# Substitutions in a minibinder against GntX

The starting design was a 66-residue minibinder docked along a strand of the bacterial DNA utilization protein GntX. All structures and binding outcomes here were predicted by computation, and none was measured.

Target sequence: MCPVCGRWLGRRIPCAACNEAEMGFSRGIYGFYYEGGLRDAVHAFKFQGRKDVGRRLARLAVDKVRPLRGAFDLIVPVPVSDRRLRERGFNQSYIISEEISAVTGGTIDHRALVKRGGTRDQFALSRRERRSNVRGAFRVRDRSSVEGKRILLVDDLFTTGYTASEAARTLKASGCAGITFFALARTP

Starting binder: DAFEDLVSYFVRDDVSVLLFEKPVGGETEYIIELFENDEEIRRKIIEILKRNGAKRYKISLSPYLQ

In silico complex, binder last:
């Protein structure tokens, strides 16, 4: 049975509906596997301000999302904090979103999702507190802009998935029709 | 190719899944993590992979709720 909702599945595993509720998105698609020389390129994009490297990596990856053409209504980049934006000069997820838009024709709403300030240091928190600390990290600026929309949620790197899941759950709570997640790279 | 055909299938049939590929010794390994263990979905994925000549793949359940 599903350990979350109690639905009988013939064994004790989560059902698709409960997995989707926890993840916040129904599909995850990743351009690259984050290792080796790719790790250096992603690092240059993420931390050294190399937009040119990021656009090149995104162009190599976005052929993989061409089949999503017509399957979403809105591209939403995961926002960065104001501090991170000052330090790096750009939002990596927005750069990737521009390359996806060029291939799929999708409209970008880079203001749909807003990152709240003041997330507590997770190293000092218990397991329950870490989950609670991630909750509320984002808000939707205007519910009407996402309500009923099929959303392509975009980030640069997928690690544990907590940030992506919180962003996706926030959008879902505002009444979007569904979420597909894309990241440039996934870690091991 | 296999990746594009898999994405097309997942979108068309509204399959809940994580999909990525990984280079292994000059070949591509396709990694598919399902949100639910469904035999019809597994069979279709394998059909698509074999039709495209994919030699390496892993199909498993997503670790997020396991």

The binder's first strand paired with the target through backbone hydrogen bonds, from Val17 to target Ser26 and Gly28 and from Leu19 to target Gly28 and Tyr30. Its first helix covered target Ile29, Lys64, Pro67 and Leu68, while binder loop residue Phe35 lay against the target helix bearing Asn19 and Met23.

## p.Val11Leu, p.Leu18His and p.Tyr64Ser

This mutant outperformed the starting design in silico and became the current lead. In the binder's first helix, Val11 had only grazed target Arg27, Leu68 and Ala71, whereas the longer leucine packed against them. On the first strand, His18 gave up leucine's contact with target Met23, kept Phe25, and hydrogen-bonded to Tyr30 and Arg186. Loop residue Ser64 lost tyrosine's packing around target Met23 and Phe158. Better filling and new polar bonds plausibly outweighed that loss, though no substitution was isolated.

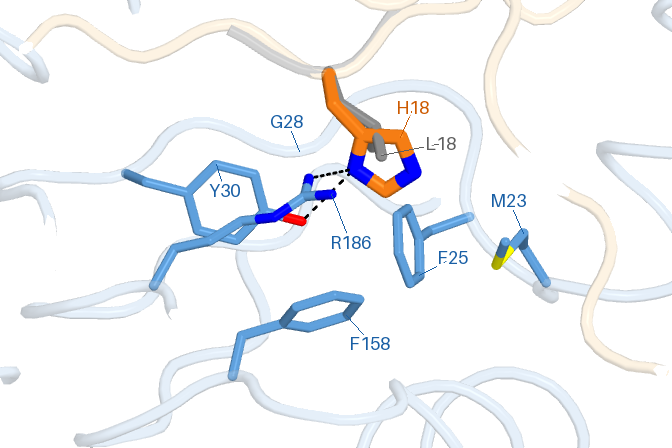
Binder p.Leu18His near target Phe25, Tyr30 and Arg186, with the old side chain gray, the new one orange and target residues blue. Here and below, any dashes link polar atoms that lie close in one sampled model; only those that persist from model to model count as bonds in the text.

## p.Leu11Ala, p.Val17Ala and p.His18Leu

The mutant was a far poorer predicted binder than the current lead, with no reliable docking. Ala11 would scarcely reach target Leu68 and Ala71, and Ala17 favors strands less than valine. Leu18 could not keep histidine's hydrogen bonds, but the starting design had docked with it, so that reversion alone seemed an incomplete explanation.

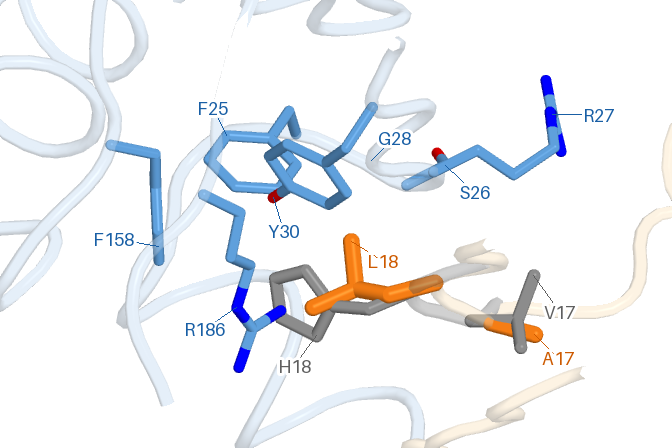
Binder p.His18Leu and p.Val17Ala, overlaid on the lead's pose near target Ser26, Gly28 and Tyr30.

## p.Phe10Met, p.His18Phe and p.Leu65Phe

These substitutions underperformed badly in silico, leaving the binder's placement uncertain. Helix residue Phe10 had only brushed target Arg27. Phe18 kept a ring but lacked the nitrogens for bonding to target Tyr30 and Arg186, and Phe65 may have crowded the space that loop residue Leu65 occupied beside target Met23 and Tyr162.

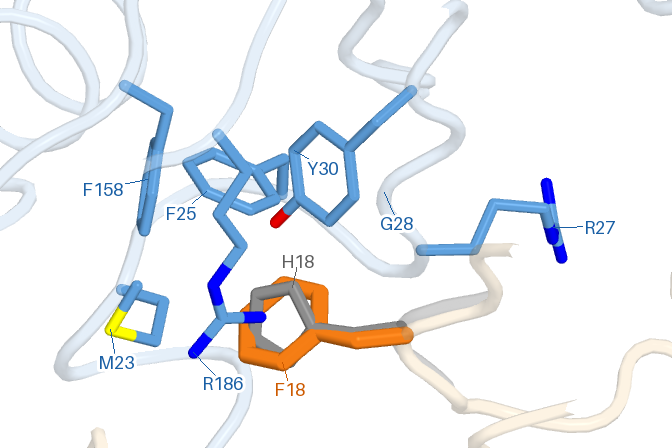
Binder p.His18Phe beside target Phe25, Tyr30 and Arg186.

## p.Leu19Val and p.Phe20Ile

This pair gave a much poorer predicted binder without a dependable pose. On the binder's first strand, Leu19 had paired through its backbone, which valine could in principle also do. Phe20 had packed against target Tyr30, Tyr33 and Arg186, a surface that probably suited a flat ring better than branched isoleucine.

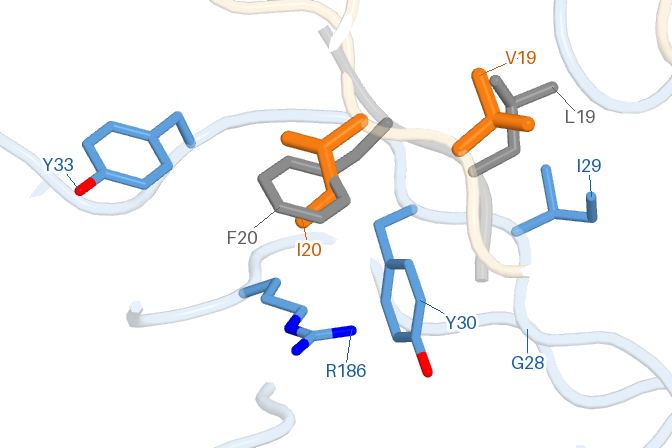
Binder p.Phe20Ile and p.Leu19Val, overlaid on the lead's pose near target Tyr30, Tyr33 and Arg186.

## p.Glu33Arg and p.Glu36Lys

In silico, the mutant underperformed by a wide margin and found no convincing position. Binder Glu33, on the second strand, had formed a salt bridge with target Arg186, and loop residue Glu36 another with target Arg7. Reversing both charges likely turned attraction into repulsion.

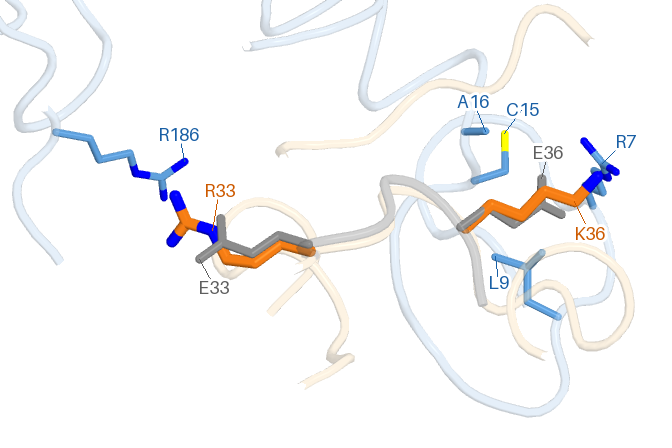
Binder p.Glu36Lys and p.Glu33Arg, overlaid on the lead's pose near target Arg7 and Arg186.

## p.Asp5Glu and p.Gly26Asp

The mutant was a better predicted binder and took over as the current lead. Neither binder position, 5 in the first helix or 26 in a loop, touched the target consistently before or after. The contacts did not explain the gain.

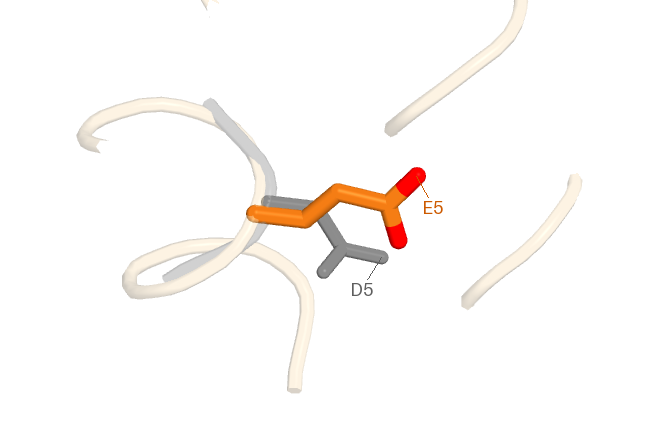
Binder p.Asp5Glu, with no target residue close enough to draw.

## p.Phe35Arg and p.Ser62Leu

A far poorer predicted binder resulted, with no trustworthy pose. Binder Phe35 had nestled among target Ala16, Asn19, Glu20, Met23 and Ser26, where a flexible, charged arginine probably replaced the ring poorly. Loop residue Ser62 had only skimmed target Asn19 and Met23, and leucine's extra bulk may also have interfered.

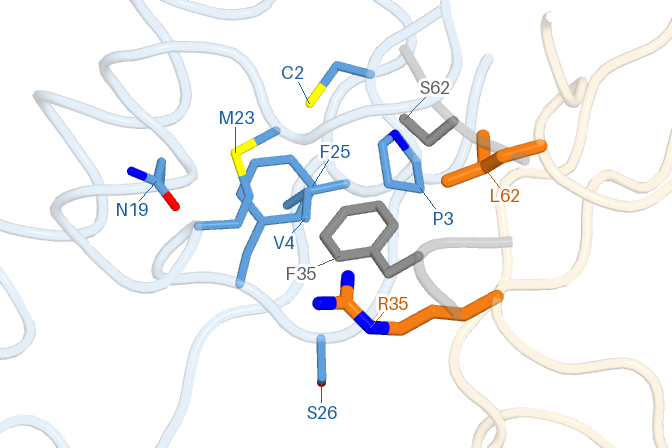
Binder p.Phe35Arg and p.Ser62Leu near target Asn19, Met23 and Phe25.

## p.Leu11Ala, p.Val17Ile and p.Gln66Ala

The mutant heavily underperformed the current lead in silico, and its docking was unresolved. Binder Val17 and terminal Gln66 had bonded through backbone atoms, the latter to target Arg131 and Tyr162, and the replacements retained those atoms. Lost packing from Leu11 against target Leu68 and Ala71 was the more direct suspect, though alanine was never tried alone.

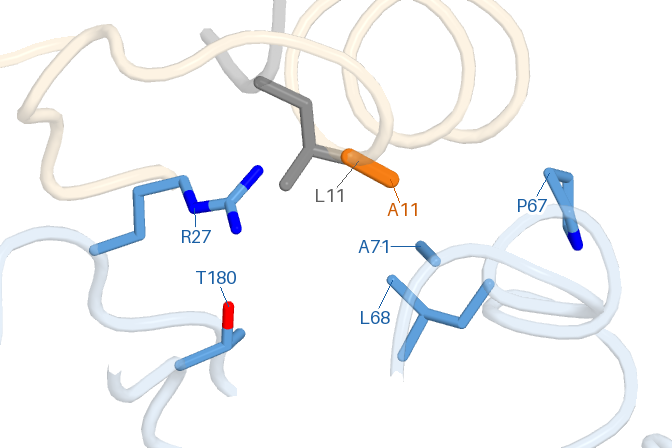
Binder p.Leu11Ala facing target Arg27, Leu68 and Ala71.

## p.His18Gln and p.Ser64Met

This mutant outperformed the current lead in silico and replaced it. Binder Gln18 preserved the hydrogen bonds to target Tyr30 and Arg186, kept the packing against Phe25 and Tyr30, and also reached Gly28. Its flexible amide may have fitted this partly polar site more closely than a ring. Binder Phe35 gained contact with target Phe25. Met64 made no lasting contact, although an indirect contribution remained possible.

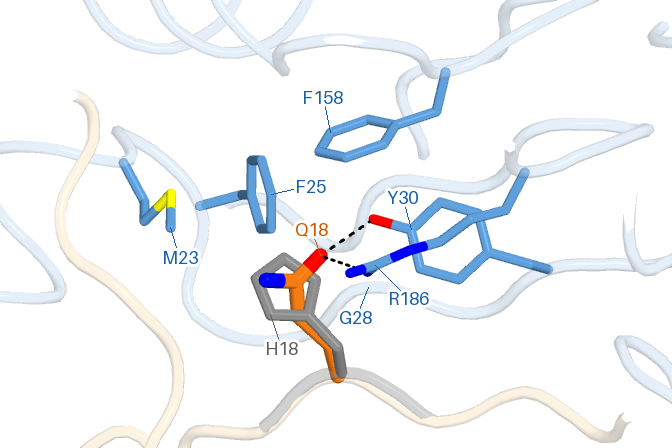
Binder p.His18Gln among target Phe25, Gly28, Tyr30 and Arg186.

## p.Phe3Tyr, p.Val7Phe and p.Lys22Trp

Together these made a much poorer predicted binder that could not be placed reliably. Binder helix residues Phe3 and Val7 had shared target Ile29, and strand residue Lys22 had rested against target Tyr33. Every replacement was larger, and a ring at position 7 in particular may have pushed the helix away.

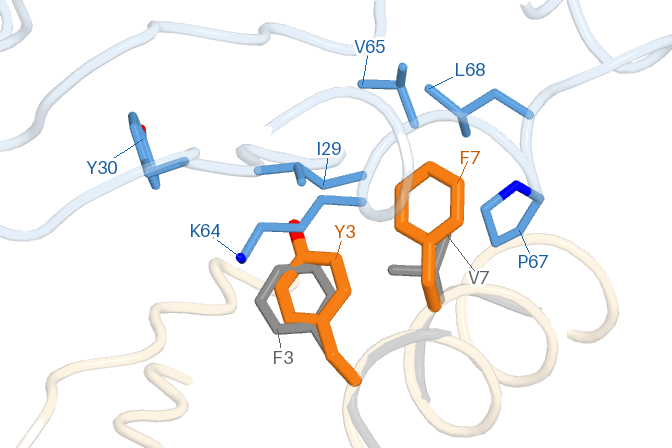
Binder p.Val7Phe and p.Phe3Tyr, overlaid on the lead's pose near target Ile29, Lys64 and Pro67.

## p.Val17Ile, p.Phe35Tyr and p.Leu65Phe

The mutant underperformed sharply in silico, with no settled pose. Bulk was added at the binder's strand-pairing Val17 and at Phe35 and Leu65, which both contacted target Met23. Crowding was plausible, but Ile17 and Phe65 had each appeared in an earlier underperforming mutant, and their effects could not be separated.

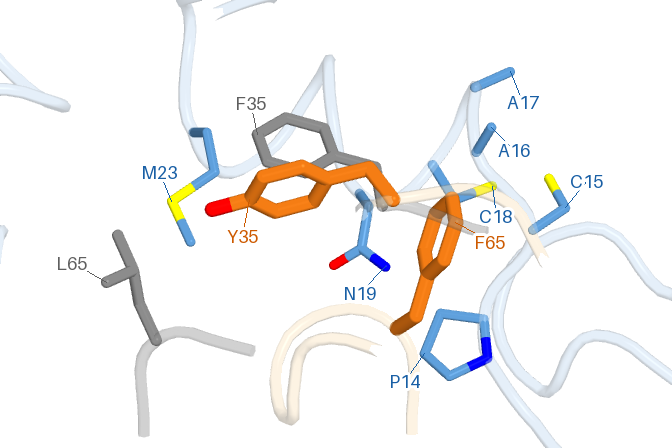
Binder p.Phe35Tyr and p.Leu65Phe, overlaid on the lead's pose near target Ala16, Asn19 and Met23.

## p.Leu19Met and p.Phe35Tyr

This mutant performed about level with the current lead in silico and was not carried forward. Binder Tyr35 kept much of the ring's packing and hydrogen-bonded to the backbone of target Phe25, but lost its packing on Ala16 and Phe25. Met19 retained backbone pairing with target Gly28 but not Tyr30, and binder Val7 slipped off target Ile29. Gains and losses may have cancelled, and tyrosine alone seemed unlikely to explain the previous mutant's decline.

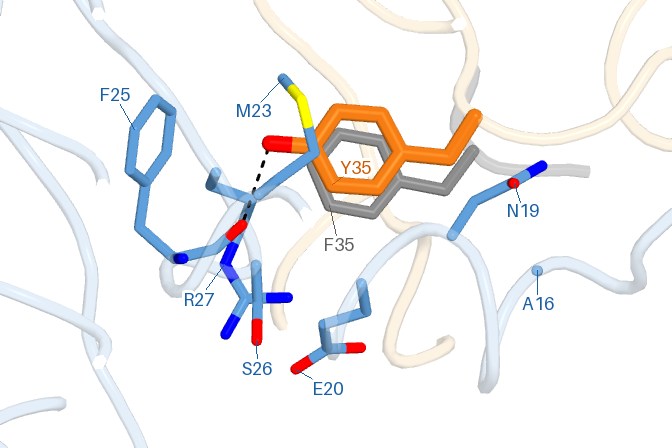
Binder p.Phe35Tyr near target Asn19, Met23, Phe25 and Ser26.

## p.Glu4Arg and p.Val15Trp

The result was a far poorer predicted binder of uncertain orientation. Binder helix residue Glu4 had packed against target Pro67, and loop residue Val15 had made a backbone hydrogen bond to target Arg27. Tryptophan might have distorted that loop, but the contacts gave no clear cause.

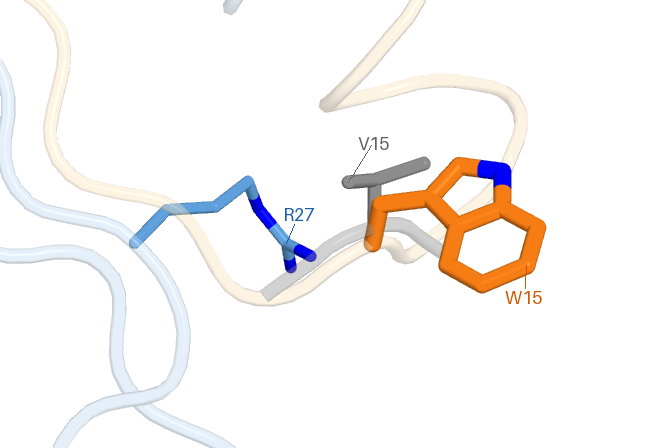
Binder p.Val15Trp, overlaid on the lead's pose beside target Arg27.

## p.Phe3Gln, p.Gln18Ile and p.Glu33Trp

This combination greatly underperformed in silico and lacked a credible pose. Binder Gln3 put a polar group where a ring had covered target Ile29. Ile18 and Trp33 removed the amide and carboxylate that had held target Arg186. Each substitution appeared mismatched to its surroundings.

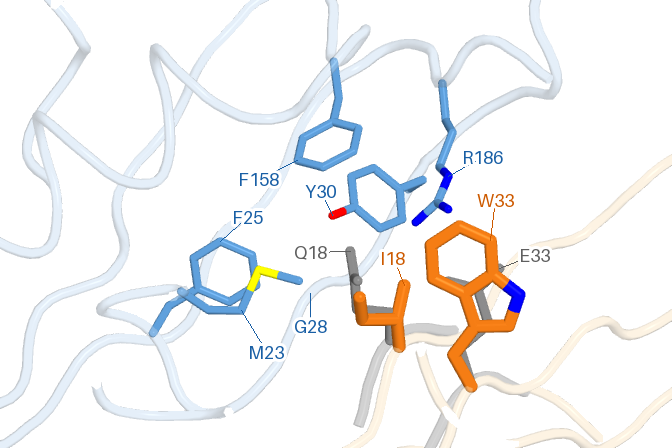
Binder p.Gln18Ile and p.Glu33Trp, overlaid on the lead's pose near target Tyr30 and Arg186.

## p.Val7Tyr and p.Asp14Tyr

The mutant was a much poorer predicted binder, and no dependable complex emerged. Like phenylalanine earlier, binder Tyr7 was probably too large for valine's place against target Ile29 and Pro67. Tyr14 also removed the charge behind the binder loop's salt bridge to target Arg27.

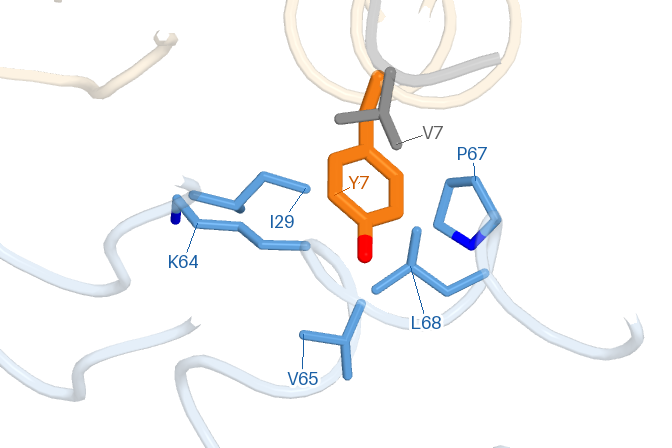
Binder p.Val7Tyr, overlaid on the lead's pose near target Ile29, Pro67 and Leu68.

## p.Leu11Pro and p.Leu61Val

In silico, this pair underperformed severely and left docking in doubt. Proline likely disturbed the binder's first helix while sacrificing leucine's reach to target Arg27, Leu68 and Ala71. On the third strand, Val61 shortened a side chain that had contacted target Ile13.

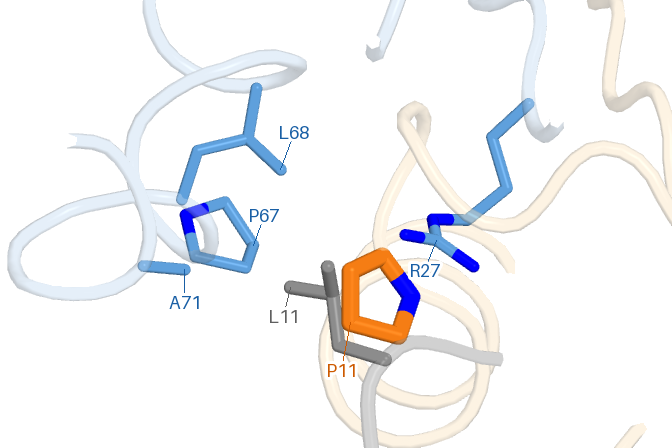
Binder p.Leu11Pro, overlaid on the lead's pose near target Arg27, Leu68 and Ala71.

## p.Gln18Ala and p.Glu21Tyr

This mutant was a far poorer predicted binder, with no well-defined pose. On the binder's first strand, Ala18 could not reproduce glutamine's hydrogen bonds to target Tyr30 and Arg186, and Tyr21 could not form glutamate's salt bridge to target Lys64. Either loss may have mattered.

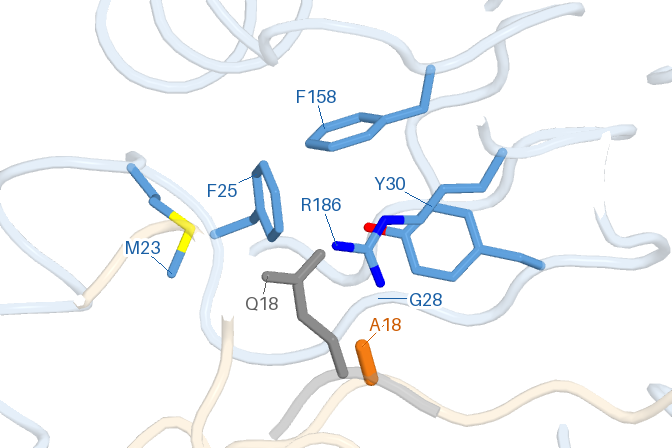
Binder p.Gln18Ala near target Phe25, Tyr30 and Arg186.

## What GntX wants from a binder

The best design carried p.Asp5Glu, p.Val11Leu, p.Leu18Gln, p.Gly26Asp and p.Tyr64Met. It was a far better predicted binder than the starting design, with a confidently modelled interface.

Final binder: DAFEELVSYFLRDDVSVQLFEKPVGDETEYIIELFENDEEIRRKIIEILKRNGAKRYKISLSPMLQ

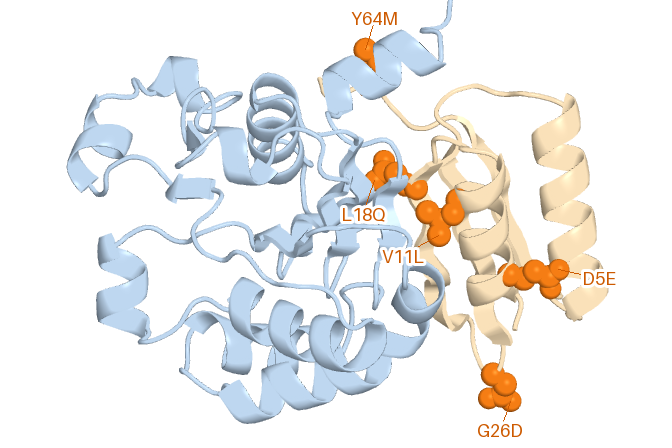
The final complex, with the target pale blue, the binder pale orange and side chains that differ from the start as orange spheres.

The predictions favored a binder strand pairing through positions 17 and 19 with target Ser26, Gly28 and Tyr30. Between them, position 18 did best with glutamine or histidine, able to hydrogen-bond to target Tyr30 and Arg186. The helix favored Phe3 and a compact Val7 over target Ile29, with Leu11 reaching target Leu68 and Ala71. Aromatic rings suited binder position 20, against target Tyr30 and Tyr33, and position 35, beside target Met23. Acidic binder residues 14, 21 and 33 complemented target Arg27, Lys64 and Arg186, respectively.

The predictions disfavored losing those acidic or hydrogen-bonding groups, alanine or proline at binder position 11, and large rings at 7 or 65. Because substitutions always came in combination, each of these preferences remained an inference.